# Interface mutations in a nanobody directed at a TraR/DksA family regulator

The target was a TraR/DksA family transcriptional regulator from an Actinomycetota bacterium. The modelled site combined a cysteine-containing loop with a neighbouring helical surface that carried several charged side chains.

Target sequence: MTDTTSQPFTKDELVEIRAGLAQQAATLRHDLADTRSDIDGITQDSGSAAGDDLADSGSKIFEREQEMYVAEQISESLSQVLFAIERIDEGTYGICEDCGLQIGRERLEAYPRATLCMSCKKRRAREG

Starting nanobody (VHH, 112 residues): EVQLVESGGGLVQAGGSLRLSCVASGITDPSAPMAWYRQPPGNERDWVATIRDEETQYADSVKGRFTVSRDNAKNTLYLQMNSLEPEDTATYYCWDNKNRIWGQGTLVTVSS

Numbering runs sequentially along each chain rather than by an antibody scheme. All structures and binding outcomes described here came from computation, not experiment.

In the starting model, the binder's CDRs met the target loop from T92 to L101, and CDR3 also reached the helical target residues F83, E86 and E90. Binder framework residues Y37, E44, W47 and W102 touched target I95, K11, Q102 and T92, respectively. Each candidate was made by mutating the current lead, initially this nanobody, and was compared with it.

## 1. P33I and R52I

Binder P33 in CDR1 rested against target C99 and G100, and R52 in CDR2 also touched that cysteine. With P33I and R52I, the predicted association deteriorated. The candidate could not be placed reliably on the target, so the loss could not be traced to either isoleucine.

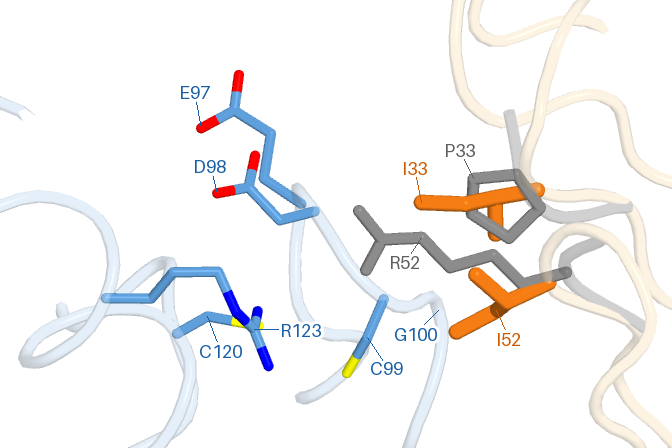
P33I and R52I overlaid on the earlier pose near target C99 and G100, with old side chains gray, new ones orange and target residues blue. Only one of the repeated predictions is pictured each time, with dashes for its possible hydrogen bonds; the text counts only contacts that most of the models share.

## 2. R52V and R100S

Binder R52 touched target C99, while R100 in CDR3 lay against target F83 and formed salt bridges with E86 and E90, close to the like-charged R87. After R52V and R100S, the predicted affinity was lower. No dependable pose emerged. Serine cannot form salt bridges, a plausible cost, although the valine may also have contributed.

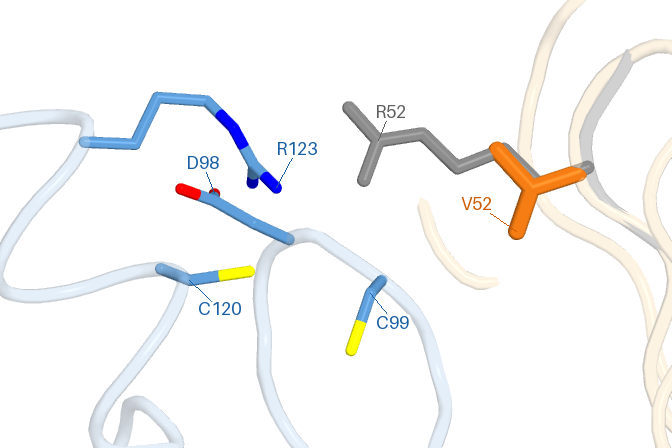
R52V overlaid on the earlier pose beside target D98 and C99.

## 3. T50D and R52Y

In the binder's CDR2, T50 contacted target G100 and R52 contacted target C99. The T50D/R52Y candidate was predicted to bind less avidly than the current lead. Its placement was uncertain, but a carboxylate may have been poorly suited to a loop presenting backbone carbonyls and acidic side chains.

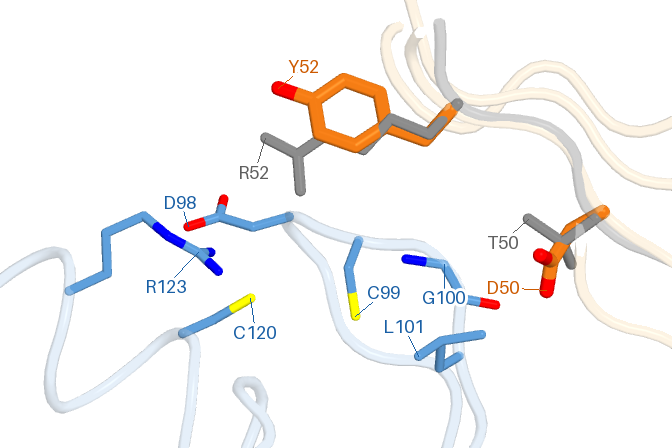
T50D and R52Y superimposed on the earlier pose near target D98, C99 and G100.

## 4. R52P and W95Q

Binder R52 lay against target C99, and W95 in CDR3 against target T92. The computed verdict on R52P with W95Q was reduced binding. No new contacts could be trusted. Proline may have distorted CDR2, and glutamine would offer less packing surface than the indole ring.

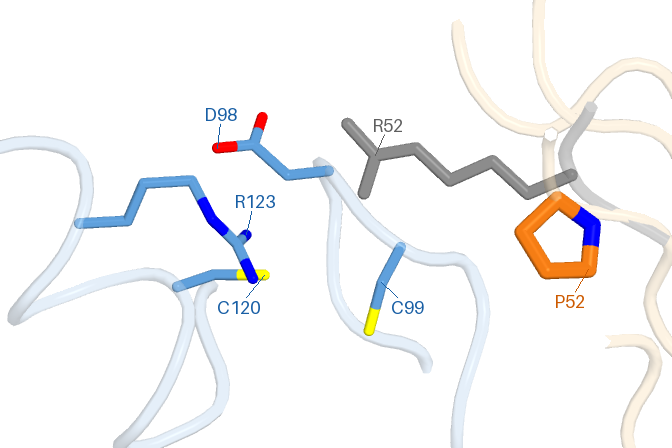
R52P placed on the earlier pose beside target D98 and C99.

## 5. R52F and Q57E

Binder R52 and Q57, both in CDR2, touched target C99 and L101, respectively. Modelling suggested that, upon R52F and Q57E, the binder lost affinity. The complex was poorly defined. Together the mutations removed a positive charge and added a negative one, which was possibly unfavourable near target E97 and D98.

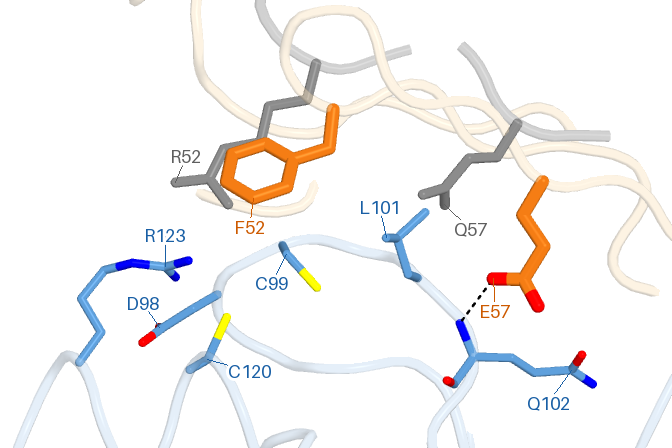
R52F and Q57E with target D98, C99, L101 and Q102.

## 6. Q57S and N97Q

Binder Q57 contacted target L101, while N97 in CDR3 hydrogen-bonded to the backbone of target C96 and E97. When Q57S and N97Q were assessed, the candidate was predicted to underperform the current lead. It had no reliable pose. Serine may have been too short to reach the leucine, or glutamine too long to preserve the backbone bonds.

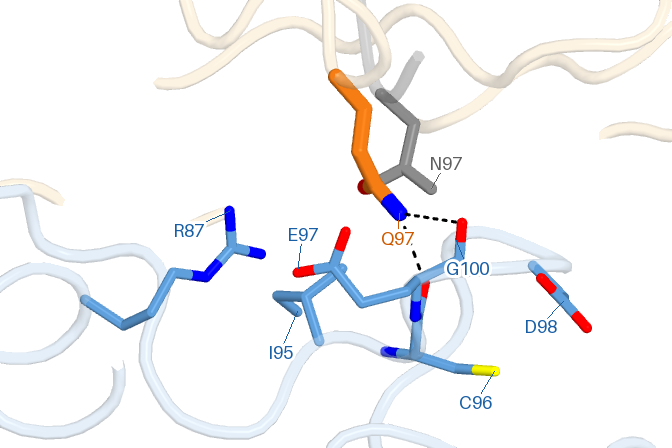
N97Q with target R87, C96 and E97.

## 7. T50V and N97D

Binder T50 sat against target G100, and the amide-bearing binder N97 bonded to the backbone of target C96 and E97. With T50V and N97D, the modelled association weakened, and the binding geometry remained unresolved. Both mutations roughly preserved shape, which suggested that the missing hydroxyl or the added negative charge mattered.

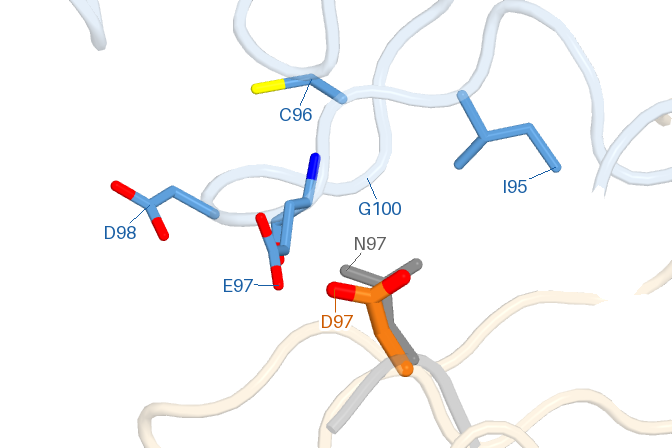
N97D overlaid on the earlier pose near target C96, E97 and D98.

## 8. N97K and R100Y

Binder N97 engaged the target loop backbone, while binder R100 touched target F83 and paired with E86 and E90. After N97K and R100Y, the expected affinity was lower. No convincing placement was found. Tyrosine could not reproduce the ion pairs, and a lysine elsewhere in CDR3 apparently did not compensate.

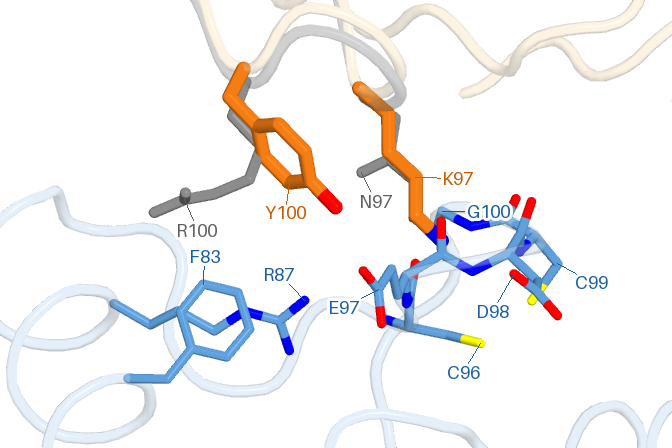
N97K and R100Y superimposed on the earlier pose near target F83, R87, C96 and E97.

## 9. T50S and R52K

Binder T50 and R52 rested on target G100 and C99, respectively. The T50S/R52K candidate was predicted to bind more avidly than the starting nanobody and became the current lead, carrying both mutations forward.

Binder S50 now hydrogen-bonded to the backbone of target G100, while K52 kept both the positive charge and the contact with target C99. Glycine leaves its backbone accessible, and removing the threonine methyl may have let the hydroxyl approach it. The two contributions were not separated.

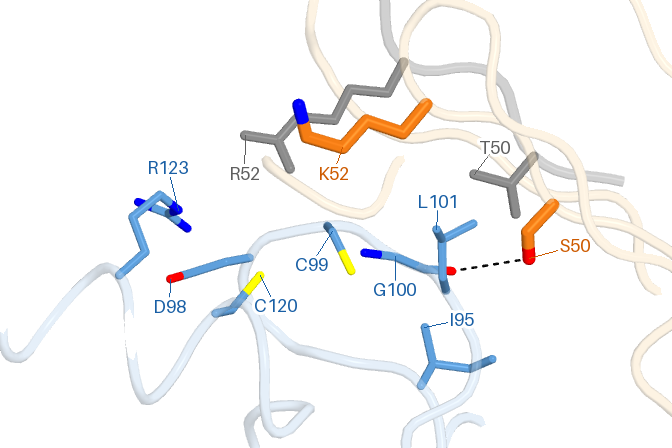
T50S and R52K with target D98, C99, G100 and L101.

## 10. P33I and Q57Y

In the new lead, binder P33 touched target C99 and G100. Binder Q57 contacted target L101 and Q102 and hydrogen-bonded to the latter's backbone. The computed verdict on P33I with Q57Y was greatly reduced binding. Tyrosine may have disrupted that bond, but without a trustworthy pose neither mutation could be singled out.

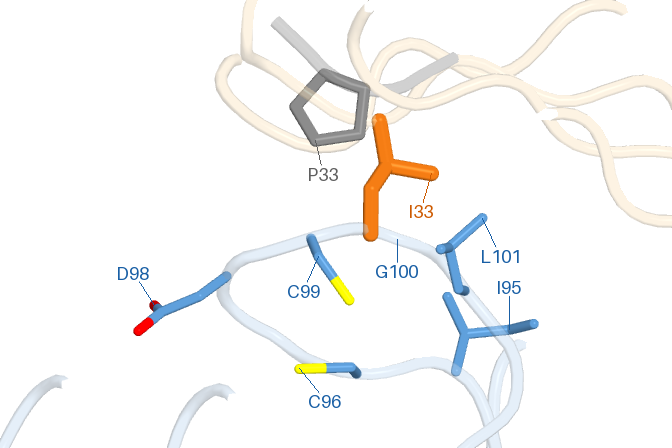
P33I placed on the earlier pose beside target C99 and G100.

## 11. Q57Y and Y58F

Binder Q57 engaged target L101 and Q102, whereas its CDR2 neighbour Y58 made no persistent target contact. Modelling suggested that, upon Q57Y and Y58F, the binder lost affinity. Its orientation was uncertain. Q57Y was shared with the preceding candidate, which hinted that a bulky ring fitted this position poorly.

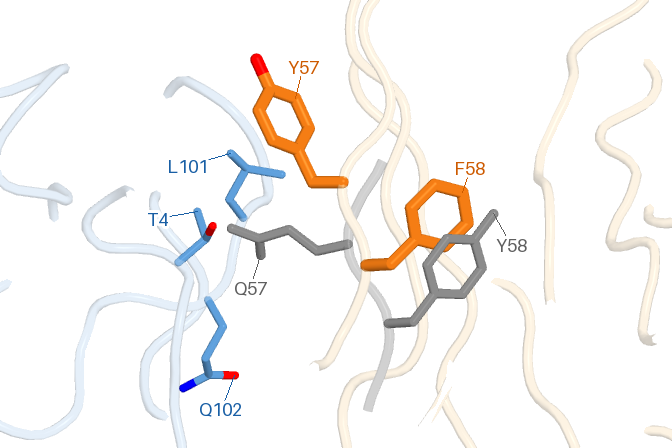
Q57Y and Y58F with target T4, L101 and Q102.

## 12. K52R and N97Q

Binder K52 touched target C99, and binder N97 bonded to the backbone of target C96 and E97. On assessment, K52R with N97Q was predicted to fall far short of the current lead. No clear pose resulted. As in candidate 6, the extra methylene of glutamine may have displaced the amide, although the return to arginine could also have mattered.

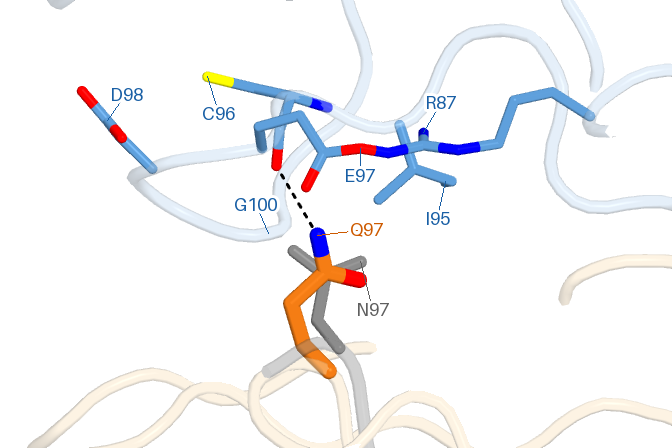
N97Q beside target I95, C96 and E97.

## 13. P33L and S50D

Binder P33 lay against target C99 and G100, and S50 hydrogen-bonded to that glycine's backbone. With P33L and S50D, the predicted association deteriorated sharply. New contacts could not be assigned. Aspartate at position 50 had again accompanied a loss, consistent with a penalty for burying charge against the loop, but the leucine's role was unknown.

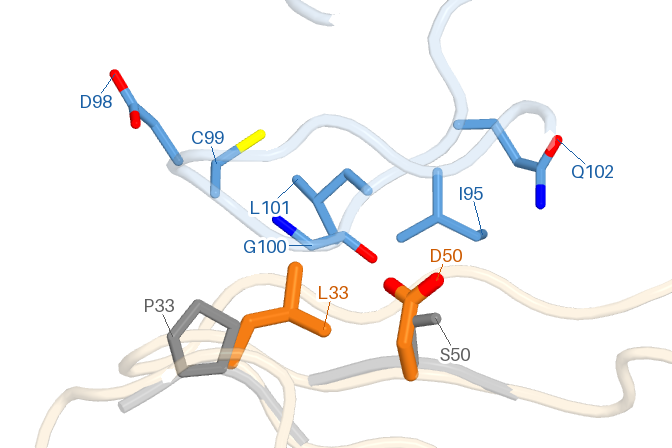
P33L and S50D overlaid on the earlier pose near target C99, G100 and L101.

## 14. P33I and Y58F

Binder P33 contacted target C99 and G100, while Y58 had no stable partner on the target. After P33I and Y58F, the predicted affinity was much higher. This candidate became the current lead, adding both mutations to T50S and R52K.

Binder I33 retained the proline's contacts and also reached target E97, whereas F58 still made no lasting contact. Elsewhere, binder K52 gained a hydrogen bond to the backbone of target D98, and binder Y37 and D46 gained contacts with target T92 and P8, respectively. Binder N97 lost its bond to the backbone of target E97.

These scattered changes suggested that the interface had resettled. Each mutation had previously accompanied a loss in other combinations, so the gain appeared to depend on context and could be credited only to the pair.

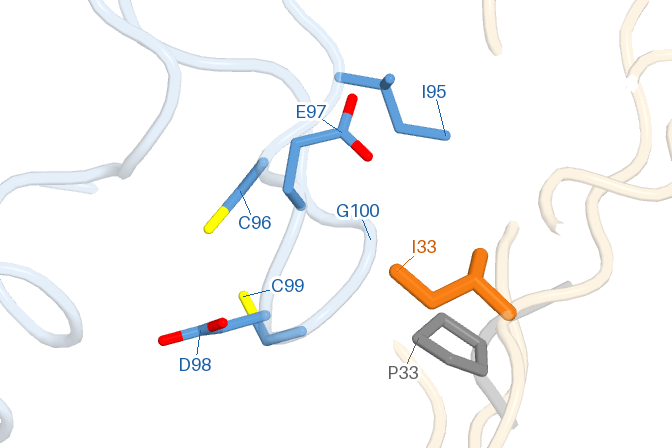
P33I with target E97, D98, C99 and G100.

## 15. S50N and W95Y

Binder S50 touched target G100 and bonded to its backbone, while binder W95 now lay against target E90 and T92. The S50N/W95Y candidate was expected to bind far less avidly than the current lead.

Binder N50 preserved the serine's interactions, and Y95 still touched target T92 while hydrogen-bonding to target R87 and E90. However, binder I33 and D46 lost contact with target E97 and P8, respectively, and binder W47 lost a bond to the backbone of target G100. The new polar bonds apparently did not offset a poorer fit elsewhere.

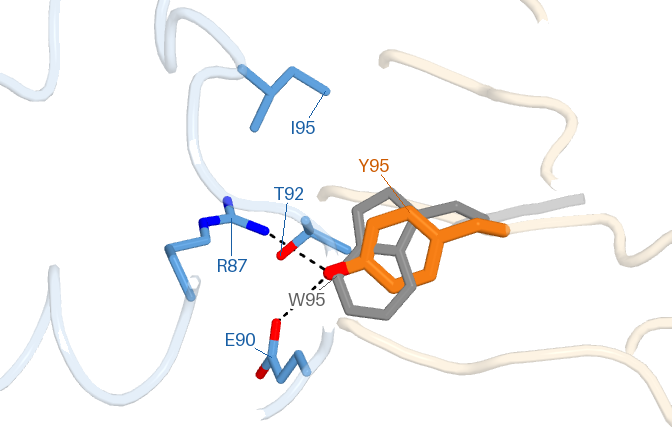
W95Y with target R87, E90, T92 and I95.

## 16. Q57P and W95G

Binder Q57 rested on target L101, and binder W95 on target E90 and T92. The computed verdict on Q57P with W95G was severely reduced binding. No credible arrangement emerged. Removing the indole probably left a gap, and proline may have strained the CDR2 backbone.

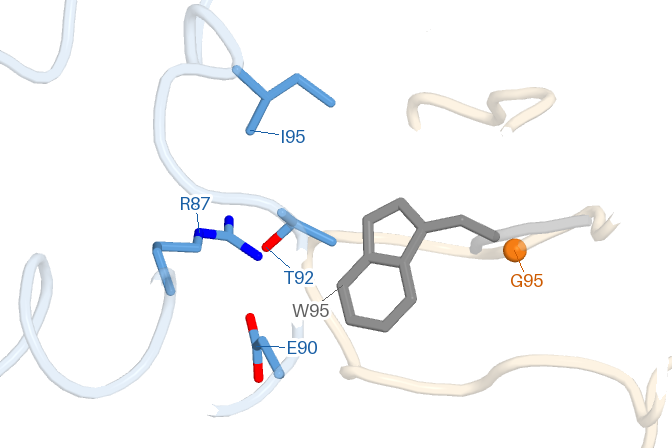
W95G superimposed on the earlier pose near target E90 and T92.

## 17. I33H and Q57I

Binder I33 covered target E97, C99 and G100, and binder Q57 touched target L101. Modelling suggested that, upon I33H and Q57I, the binder suffered a large loss of affinity. The pose was indeterminate. A flat, polar imidazole may have matched the loop poorly, or a branched side chain may not have suited position 57.

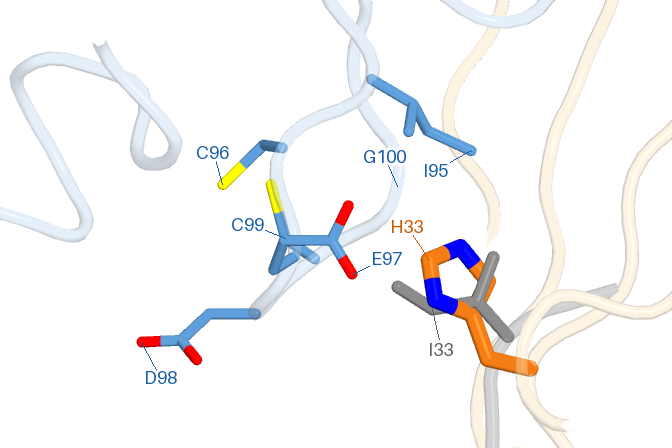
I33H placed on the earlier pose beside target E97, C99 and G100.

## 18. I33V and R100G

Binder I33 contacted target E97, C99 and G100, while binder R100 paired with target E86 and E90, near R87. When I33V and R100G were assessed, the candidate was predicted to underperform the current lead by a wide margin. It could not be positioned with confidence. Loss of the salt bridges was a plausible cause, although the shorter valine may also have loosened the packing.

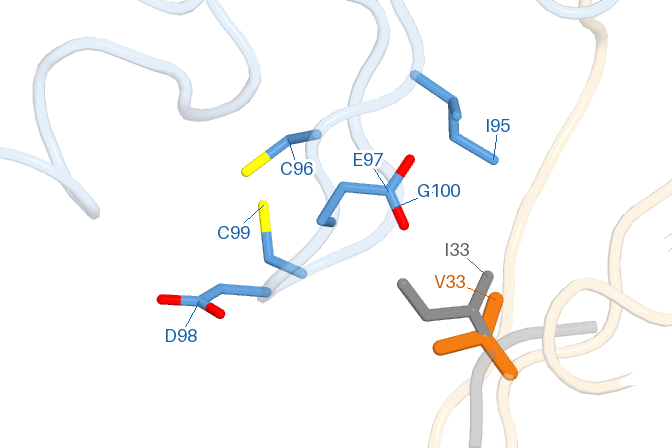
I33V overlaid on the earlier pose near target E97, C99 and G100.

## Final design and preferences of the target

Candidate 14 was the best design overall, carrying P33I, T50S, R52K and Y58F. It was predicted to bind far better than the starting nanobody, and its interface was modelled with moderate confidence.

Final sequence: EVQLVESGGGLVQAGGSLRLSCVASGITDPSAIMAWYRQPPGNERDWVASIKDEETQFADSVKGRFTVSRDNAKNTLYLQMNSLEPEDTATYYCWDNKNRIWGQGTLVTVSS

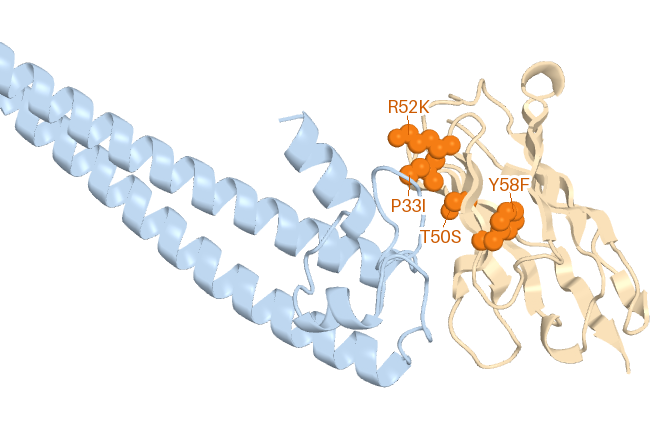
The final complex, with the target pale blue, the binder pale orange and the side chains introduced by P33I, T50S, R52K and Y58F as orange spheres.

Because mutations came in pairs, preferences at single positions remained inferences. Along the target loop, the predictions favoured close packing combined with backbone hydrogen bonds. The binder supplied an aliphatic I33 over target E97, C99 and G100, a small hydroxyl at S50 for the backbone of target G100, and K52 for the backbone of target D98. Binder Q57 lay against target L101, while F58 accompanied I33 without a steady contact of its own.

Toward the helix, the predictions favoured the original CDR3. This meant a large aromatic W95 against target E90 and T92, a short neutral amide at N97, finally bonded to target R87 and E97, and a cationic R100 for target E86 and E90. The binder framework extended the interface through Y37, E44, D46, W47 and W102, with both tryptophans bonding to the target backbone.

The predictions disfavoured candidates with acidic residues at binder positions 50, 57 or 97, uncharged residues at 52, or any tested replacement of Q57, W95, N97 or R100. They also argued against gaining hydrogen bonds at the expense of existing packing.